Side-chain replacements in a minibinder against a DUF2188 domain-containing protein

The target is a DUF2188 domain-containing protein, modelled with this sequence: MSSERYVVLRYRDGWTVNIGADIVSLHPTEAEADQAARLKVEQAREAGRDAVFVGVLNTHTHLEEDR

The starting binder has this sequence: MSRRERRRLERFIARLRRIIRQTRISLTALRESKADNERALRNASPGDTHSRRIYRDFIRIYERDIRDHEAYLAEAERLLREAEAQ

Structure prediction before any mutation:
């Protein structure tokens, strides 16, 4: 059984939280969508479901070596 | 190489390994999410042009993000190989 994958996407003028092909919620800002997705993952895990937050798909960690 | 330089290199290697692991997990999730939309598009009624357009839009978004993650992963893997060769 695959995990519930919560993805946050920029879509048109807003931000969606998606599972599979379904839009679960819509938000005016990235921060609100991120918060909603993390809450949904947390709630799913508390209910015993296997859920993951994939994250905001337009961000990457910098690769340069730290000082 | 000094001990300080050795320790810095080892931390960088550990960081790259964490980044690579997380990026692979994200790619798996992105590919599965794209496949879900592809399946939804195949199963959608030909007359449901609204839903079909939404599925196509998300497929394009996922394709772009997969390409970006693949490039990021390739660079992280290259840097790791170079660091491990020190």

Every structure and outcome below reflects how a prediction model sees the interface, and none comes from an experiment.

1. The first candidate combines N37T in helix 1 with Y62L in helix 2. Binder N37 rests against target A21, and Y62 against target L9. Computed binding goes down, so the starting sequence remains the working design. The candidate cannot be placed reliably on the target. The shorter side chains may fail to reach their partners, but either replacement could be responsible.

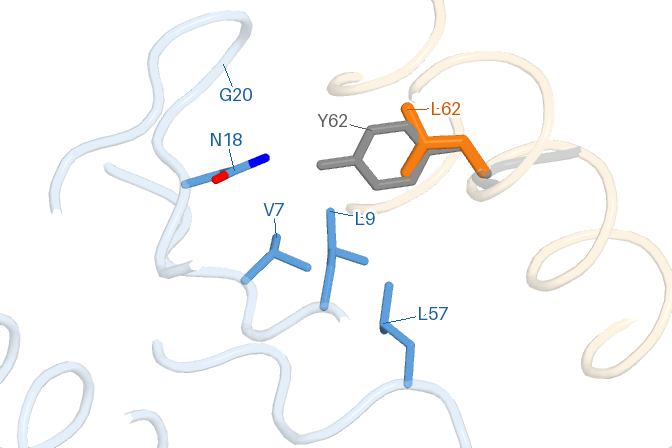
Y62L laid onto the earlier pose, with the old side chain gray, the new one orange and target V7, L9, N18, G20 and L57 blue. Dashes in these pictures mark polar contacts in a single prediction; some don't hold up in repeat predictions, and the text doesn't count them.

2. R8D and L30M both alter helix 1, where R8 forms a salt bridge with target E65 and L30 touches target L57. Computed binding falls, and neither is kept. No dependable bound arrangement emerges. Aspartate would plausibly repel E65, although its effect cannot be separated from that of the methionine.

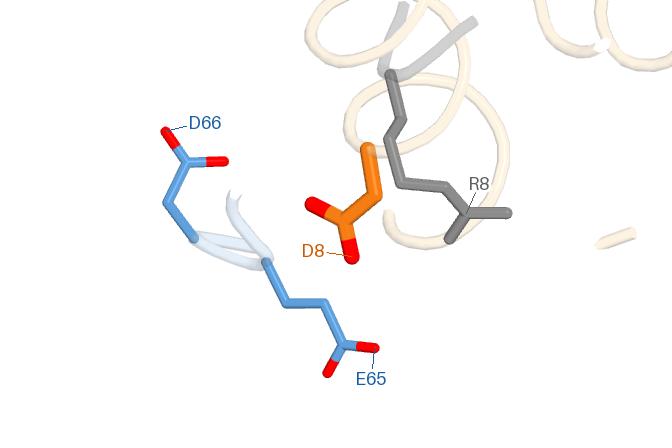
R8D with target E65 and D66.

3. Y72E replaces a helix 2 tyrosine that lies against target H60, T61 and L63 and hydrogen-bonds to the T61 backbone. Computed binding holds about level, and the working design keeps Y72. The glutamate still touches T61 and L63 and bonds to the L63 backbone instead. Elsewhere, binder D65 gains target N58, while binder R15 loses its bond to target H62. These exchanges may roughly cancel.

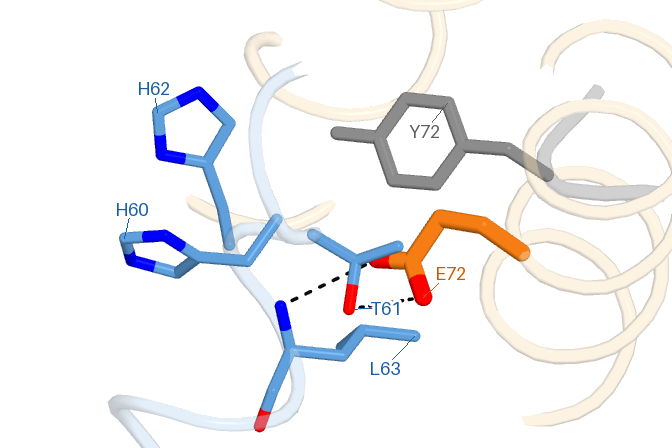
Y72E beside target H60, T61, H62 and L63.

4. F12Q puts an amide in place of a helix 1 ring that leans on target E65. There is little change in computed binding, and F12 stays. The glutamine only grazes target L63, E64 and E65, which suggests that the ring's packing contributes little here.

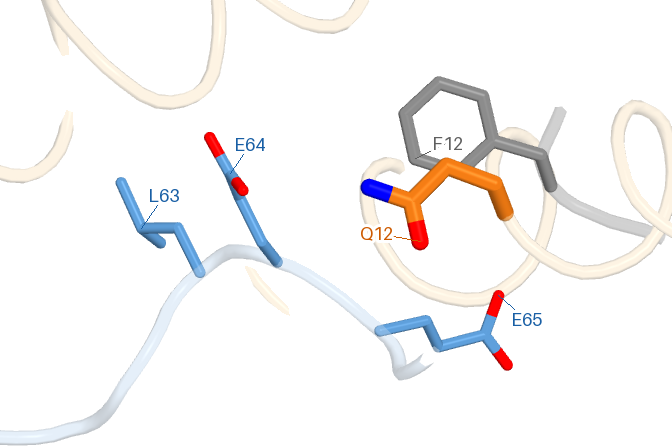
F12Q near target L63, E64 and E65.

5. This candidate carries H69F and E75K, both in helix 2. H69 makes only glancing contact with target L57 and H60, while E75 lies against target L63. Computed binding goes up sharply, and both replacements enter the working design. F69 now packs against L57, and K75 retains the L63 contact. Binder L30 shifts from target L57 to V54, and binder I61 and Y62 gain target L9 and V7, respectively. A nonpolar ring probably suits L57 better than histidine does, and lysine may suit the acidic residues following L63, but neither replacement is tested alone.

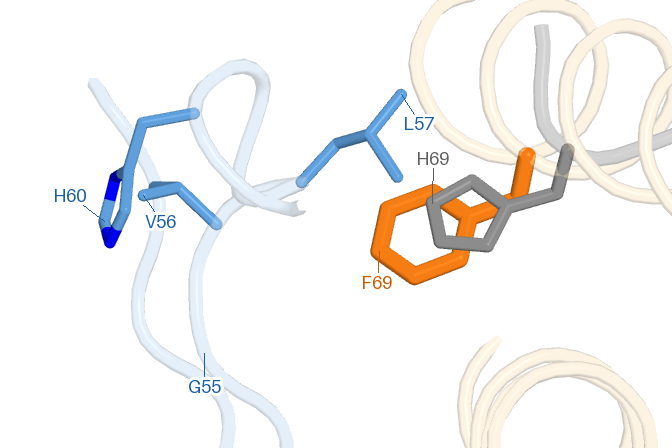
H69F with target G55, V56, L57 and H60.

6. F69M exchanges the ring resting on target L57 for a flexible, nonpolar chain. Computed binding drops steeply, so F69 is retained. Methionine leaves L57 and merely brushes target H60, and the contacts of binder I61 with target L9 and binder Y62 with target V7 disappear. Hydrophobicity alone seems insufficient: the ring's bulk and rigidity may help seat helix 2.

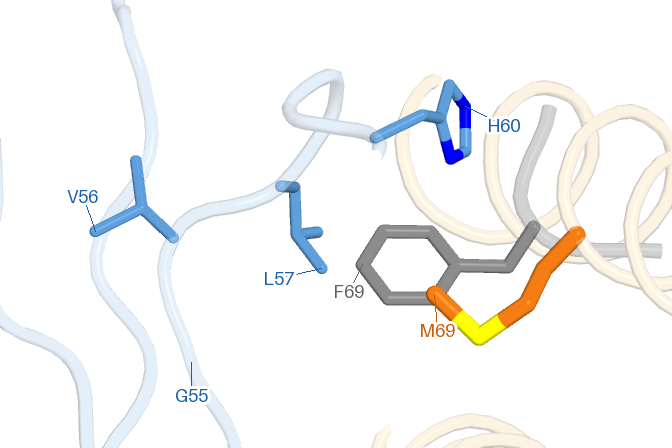
F69M with target G55, V56, L57 and H60.

7. A76L enlarges a helix 2 alanine that touches target L63. The result is a large fall in computed binding, and the candidate is set aside. Its position on the target is uncertain. Binder I19, Y72, K75 and L79 already surround L63, so there is probably no room for a leucine.

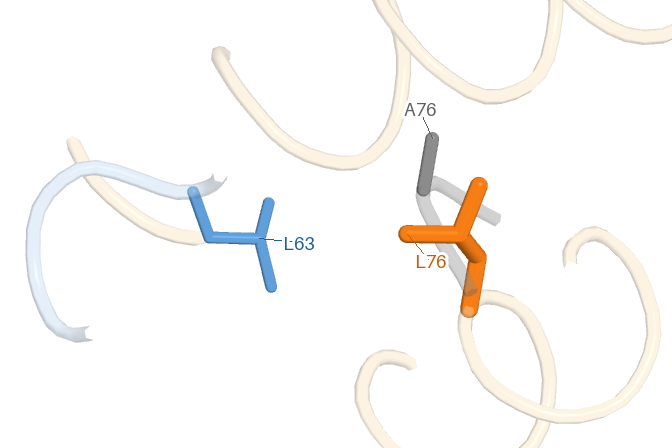
A76L next to target L63.

8. In helix 1, S26E replaces a serine lying against target V54. Computed binding goes far down, and S26 stays. The prediction offers no trustworthy complex to inspect. A likely explanation is that a long, charged side chain fits poorly against valine, which cannot compensate for the water that a carboxylate sheds on burial.

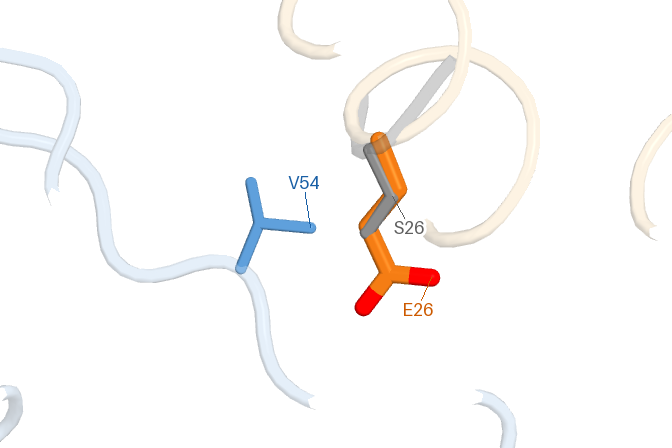
S26E laid onto the earlier pose beside target V54.

9. F58H and F69S change two rings in helix 2. F58 sits among target L9, Y11, N18 and I23, and F69 covers target L57. Computed binding declines steeply, and both phenylalanines remain. The candidate has no well-defined placement. Smaller, more polar residues presumably weaken both nonpolar patches, though the cost of each replacement is unknown.

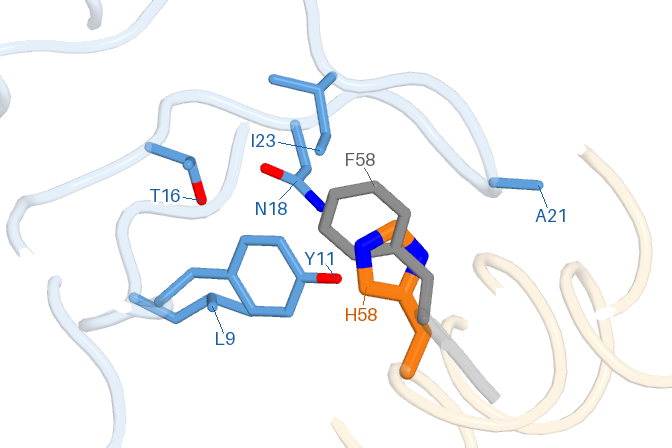
F58H among target L9, Y11, T16, N18, A21 and I23.

10. S33A changes a helix 1 serine that hydrogen-bonds to target R5. Computed binding goes down by a wide margin, leaving the working design as it was. No convincing binding geometry is found. Since alanine differs from serine only by lacking the hydroxyl, that hydrogen bond probably matters, perhaps by holding R5 near binder E32 and D36.

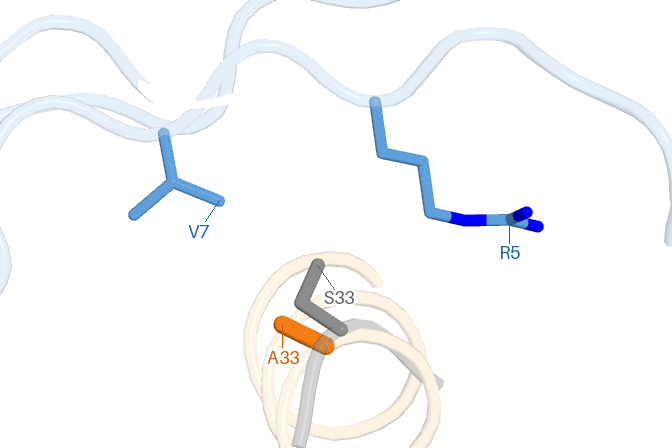
S33A near target R5 and V7.

11. Y72Q replaces the helix 2 tyrosine, which in the present working design spans target L57 and L63. A large loss of computed binding follows, and Y72 is kept. The new contacts cannot be assigned with confidence. Glutamate was tolerated here in candidate 3, before the ring packed against L57, so the tyrosine may have become more important as the interface shifted.

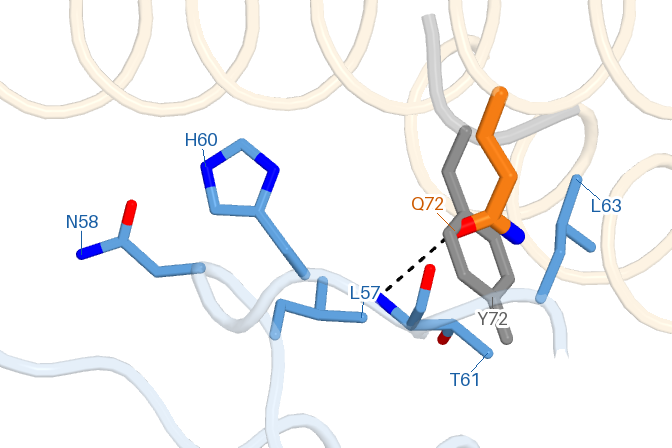
Y72Q with target L57, N58, H60, T61 and L63.

12. F12R places arginine in helix 1 where the phenylalanine now contacts target L63, E64 and E65. Computed binding goes up, and this candidate becomes the working design. Binder R12 hydrogen-bonds to the backbone of target L63 and E65. Glutamine brought no gain at this position, so arginine's reach and positive charge probably suit this acidic stretch better than polarity alone.

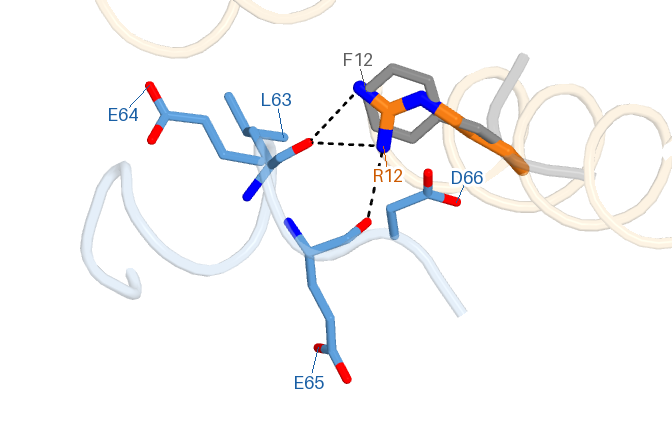
F12R beside target L63, E64, E65 and D66.

13. Q22R and A29K introduce two basic residues into helix 1. Q22 has no consistent partner on the target, whereas A29 touches target R5. Computed binding falls sharply, and neither replacement is carried forward. R22 also finds no lasting contact. K29 reaches target V54 and L57 and bonds to the V54 backbone, but binder S26 and L30 both lose V54, and binder R12 loses its bond to target E65. The lysine may gain its contacts by displacing better ones, although R22 could share the blame.

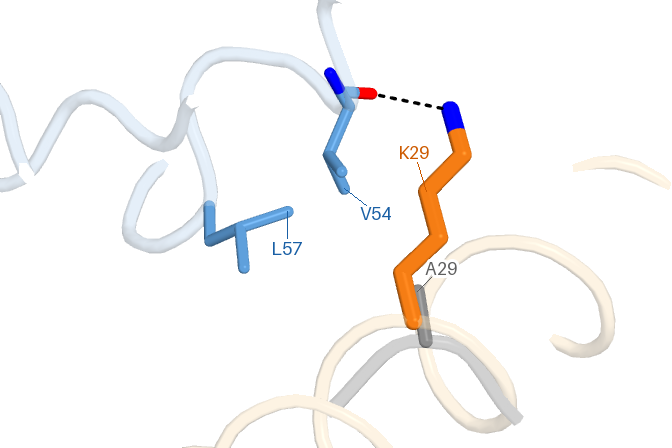
A29K with target V54 and L57, the old binder laid onto the new pose.

14. Y72E is now made in the current working design, where the tyrosine lies across target L57 and L63. Computed binding goes down greatly, so the tyrosine stays. The prediction does not settle on a reliable complex. This same replacement was about neutral in candidate 3. Together with Y72Q, the result suggests that the rearranged interface depends on the ring, and shows that tolerance in one design need not carry over to another.

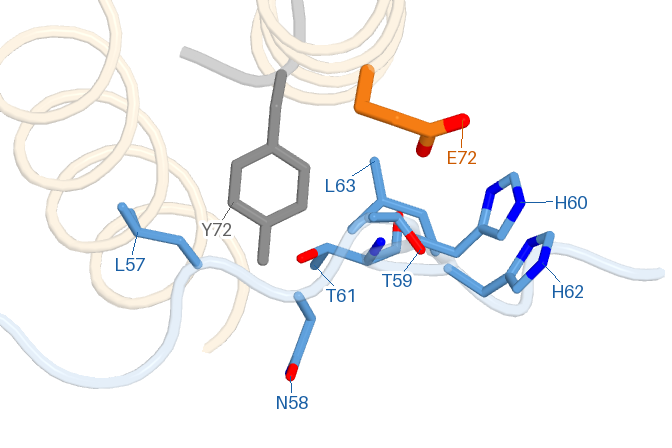
Y72E alongside the target segment from L57 to L63.

15. D65N converts a helix 2 aspartate, in faint contact with target L9, to its neutral amide. Computed binding rises, and N65 joins the working design. The asparagine hardly touches L9 either, and binder R12 loses its bond to the target E65 backbone, so the contacts do not explain the gain. Removing a charge beside a nonpolar surface is one possible reason.

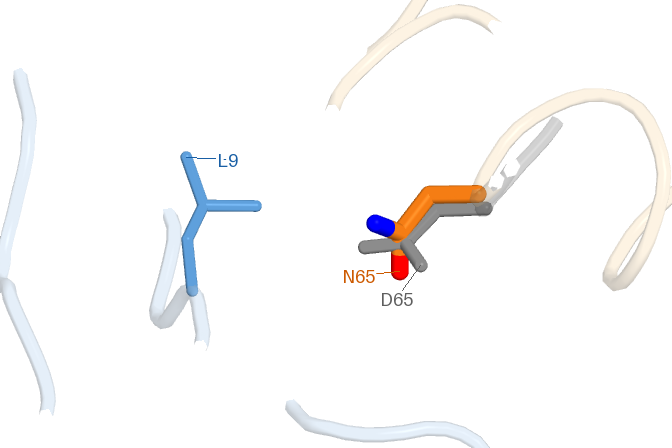
D65N near target L9.

16. R15Q replaces a helix 1 arginine that bonds to the backbone of target H62, lies against H62 and E65, and forms a salt bridge with target D66. Computed binding is essentially unchanged, and R15 is retained. Glutamine only skims H62, while binder R12 shifts its packing from target D66 to E65. The R15 interactions apparently add little, perhaps because water competes for them or binder R12 compensates.

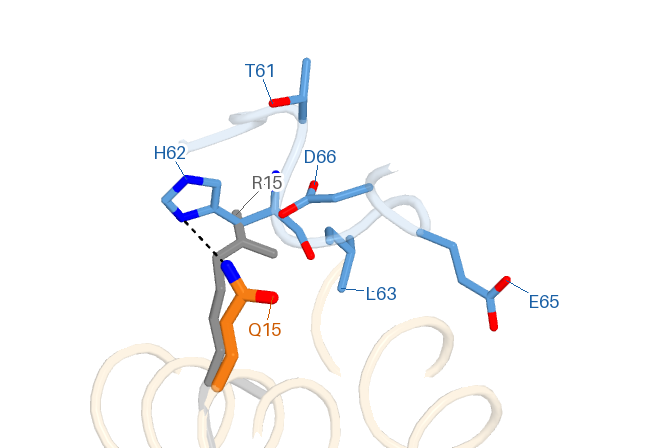
R15Q with target T61, H62, L63, E65 and D66.

The best design overall is candidate 15, which carries F12R, D65N, H69F and E75K and has computed binding far above that of the start. Its sequence is: MSRRERRRLERRIARLRRIIRQTRISLTALRESKADNERALRNASPGDTHSRRIYRDFIRIYERNIRDFEAYLAKAERLLREAEAQ

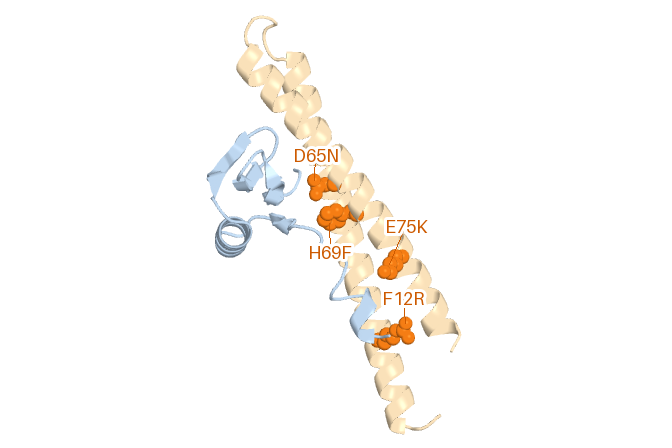
The final complex, with the target pale blue, the binder pale orange and the side chains that differ from the start as orange spheres.

Against this target, the predictions favor a binder that covers the nonpolar surface with well-fitted rings. Binder F58, I61 and Y62 cover the strand surface around target V7, L9 and Y11, although F58 and Y62 were changed only in paired replacements and I61 not at all. The evidence is more direct for aromatic residues at binder 69, against target L57, and at binder 72, across target L57 and L63. Small side chains are favored at close approaches: binder S26 against target V54, A76 against target L63, and possibly A29 against target R5.

Around this core, the predictions favor a hydroxyl at binder 33 for target R5, which also pairs with binder E32 and D36. The target's acidic end suits arginine at binder 12, which finally bonds to the target D66 backbone, and accommodates binder K75, which forms a salt bridge with target E64. Binder 65 does better as a neutral amide than as an acid, while binder 15 tolerates glutamine. The changes to avoid are bulk at the tight positions, charge against target V54, loss of the binder S33 hydroxyl, and flexible or polar substitutes for the rings once they pack against target L57.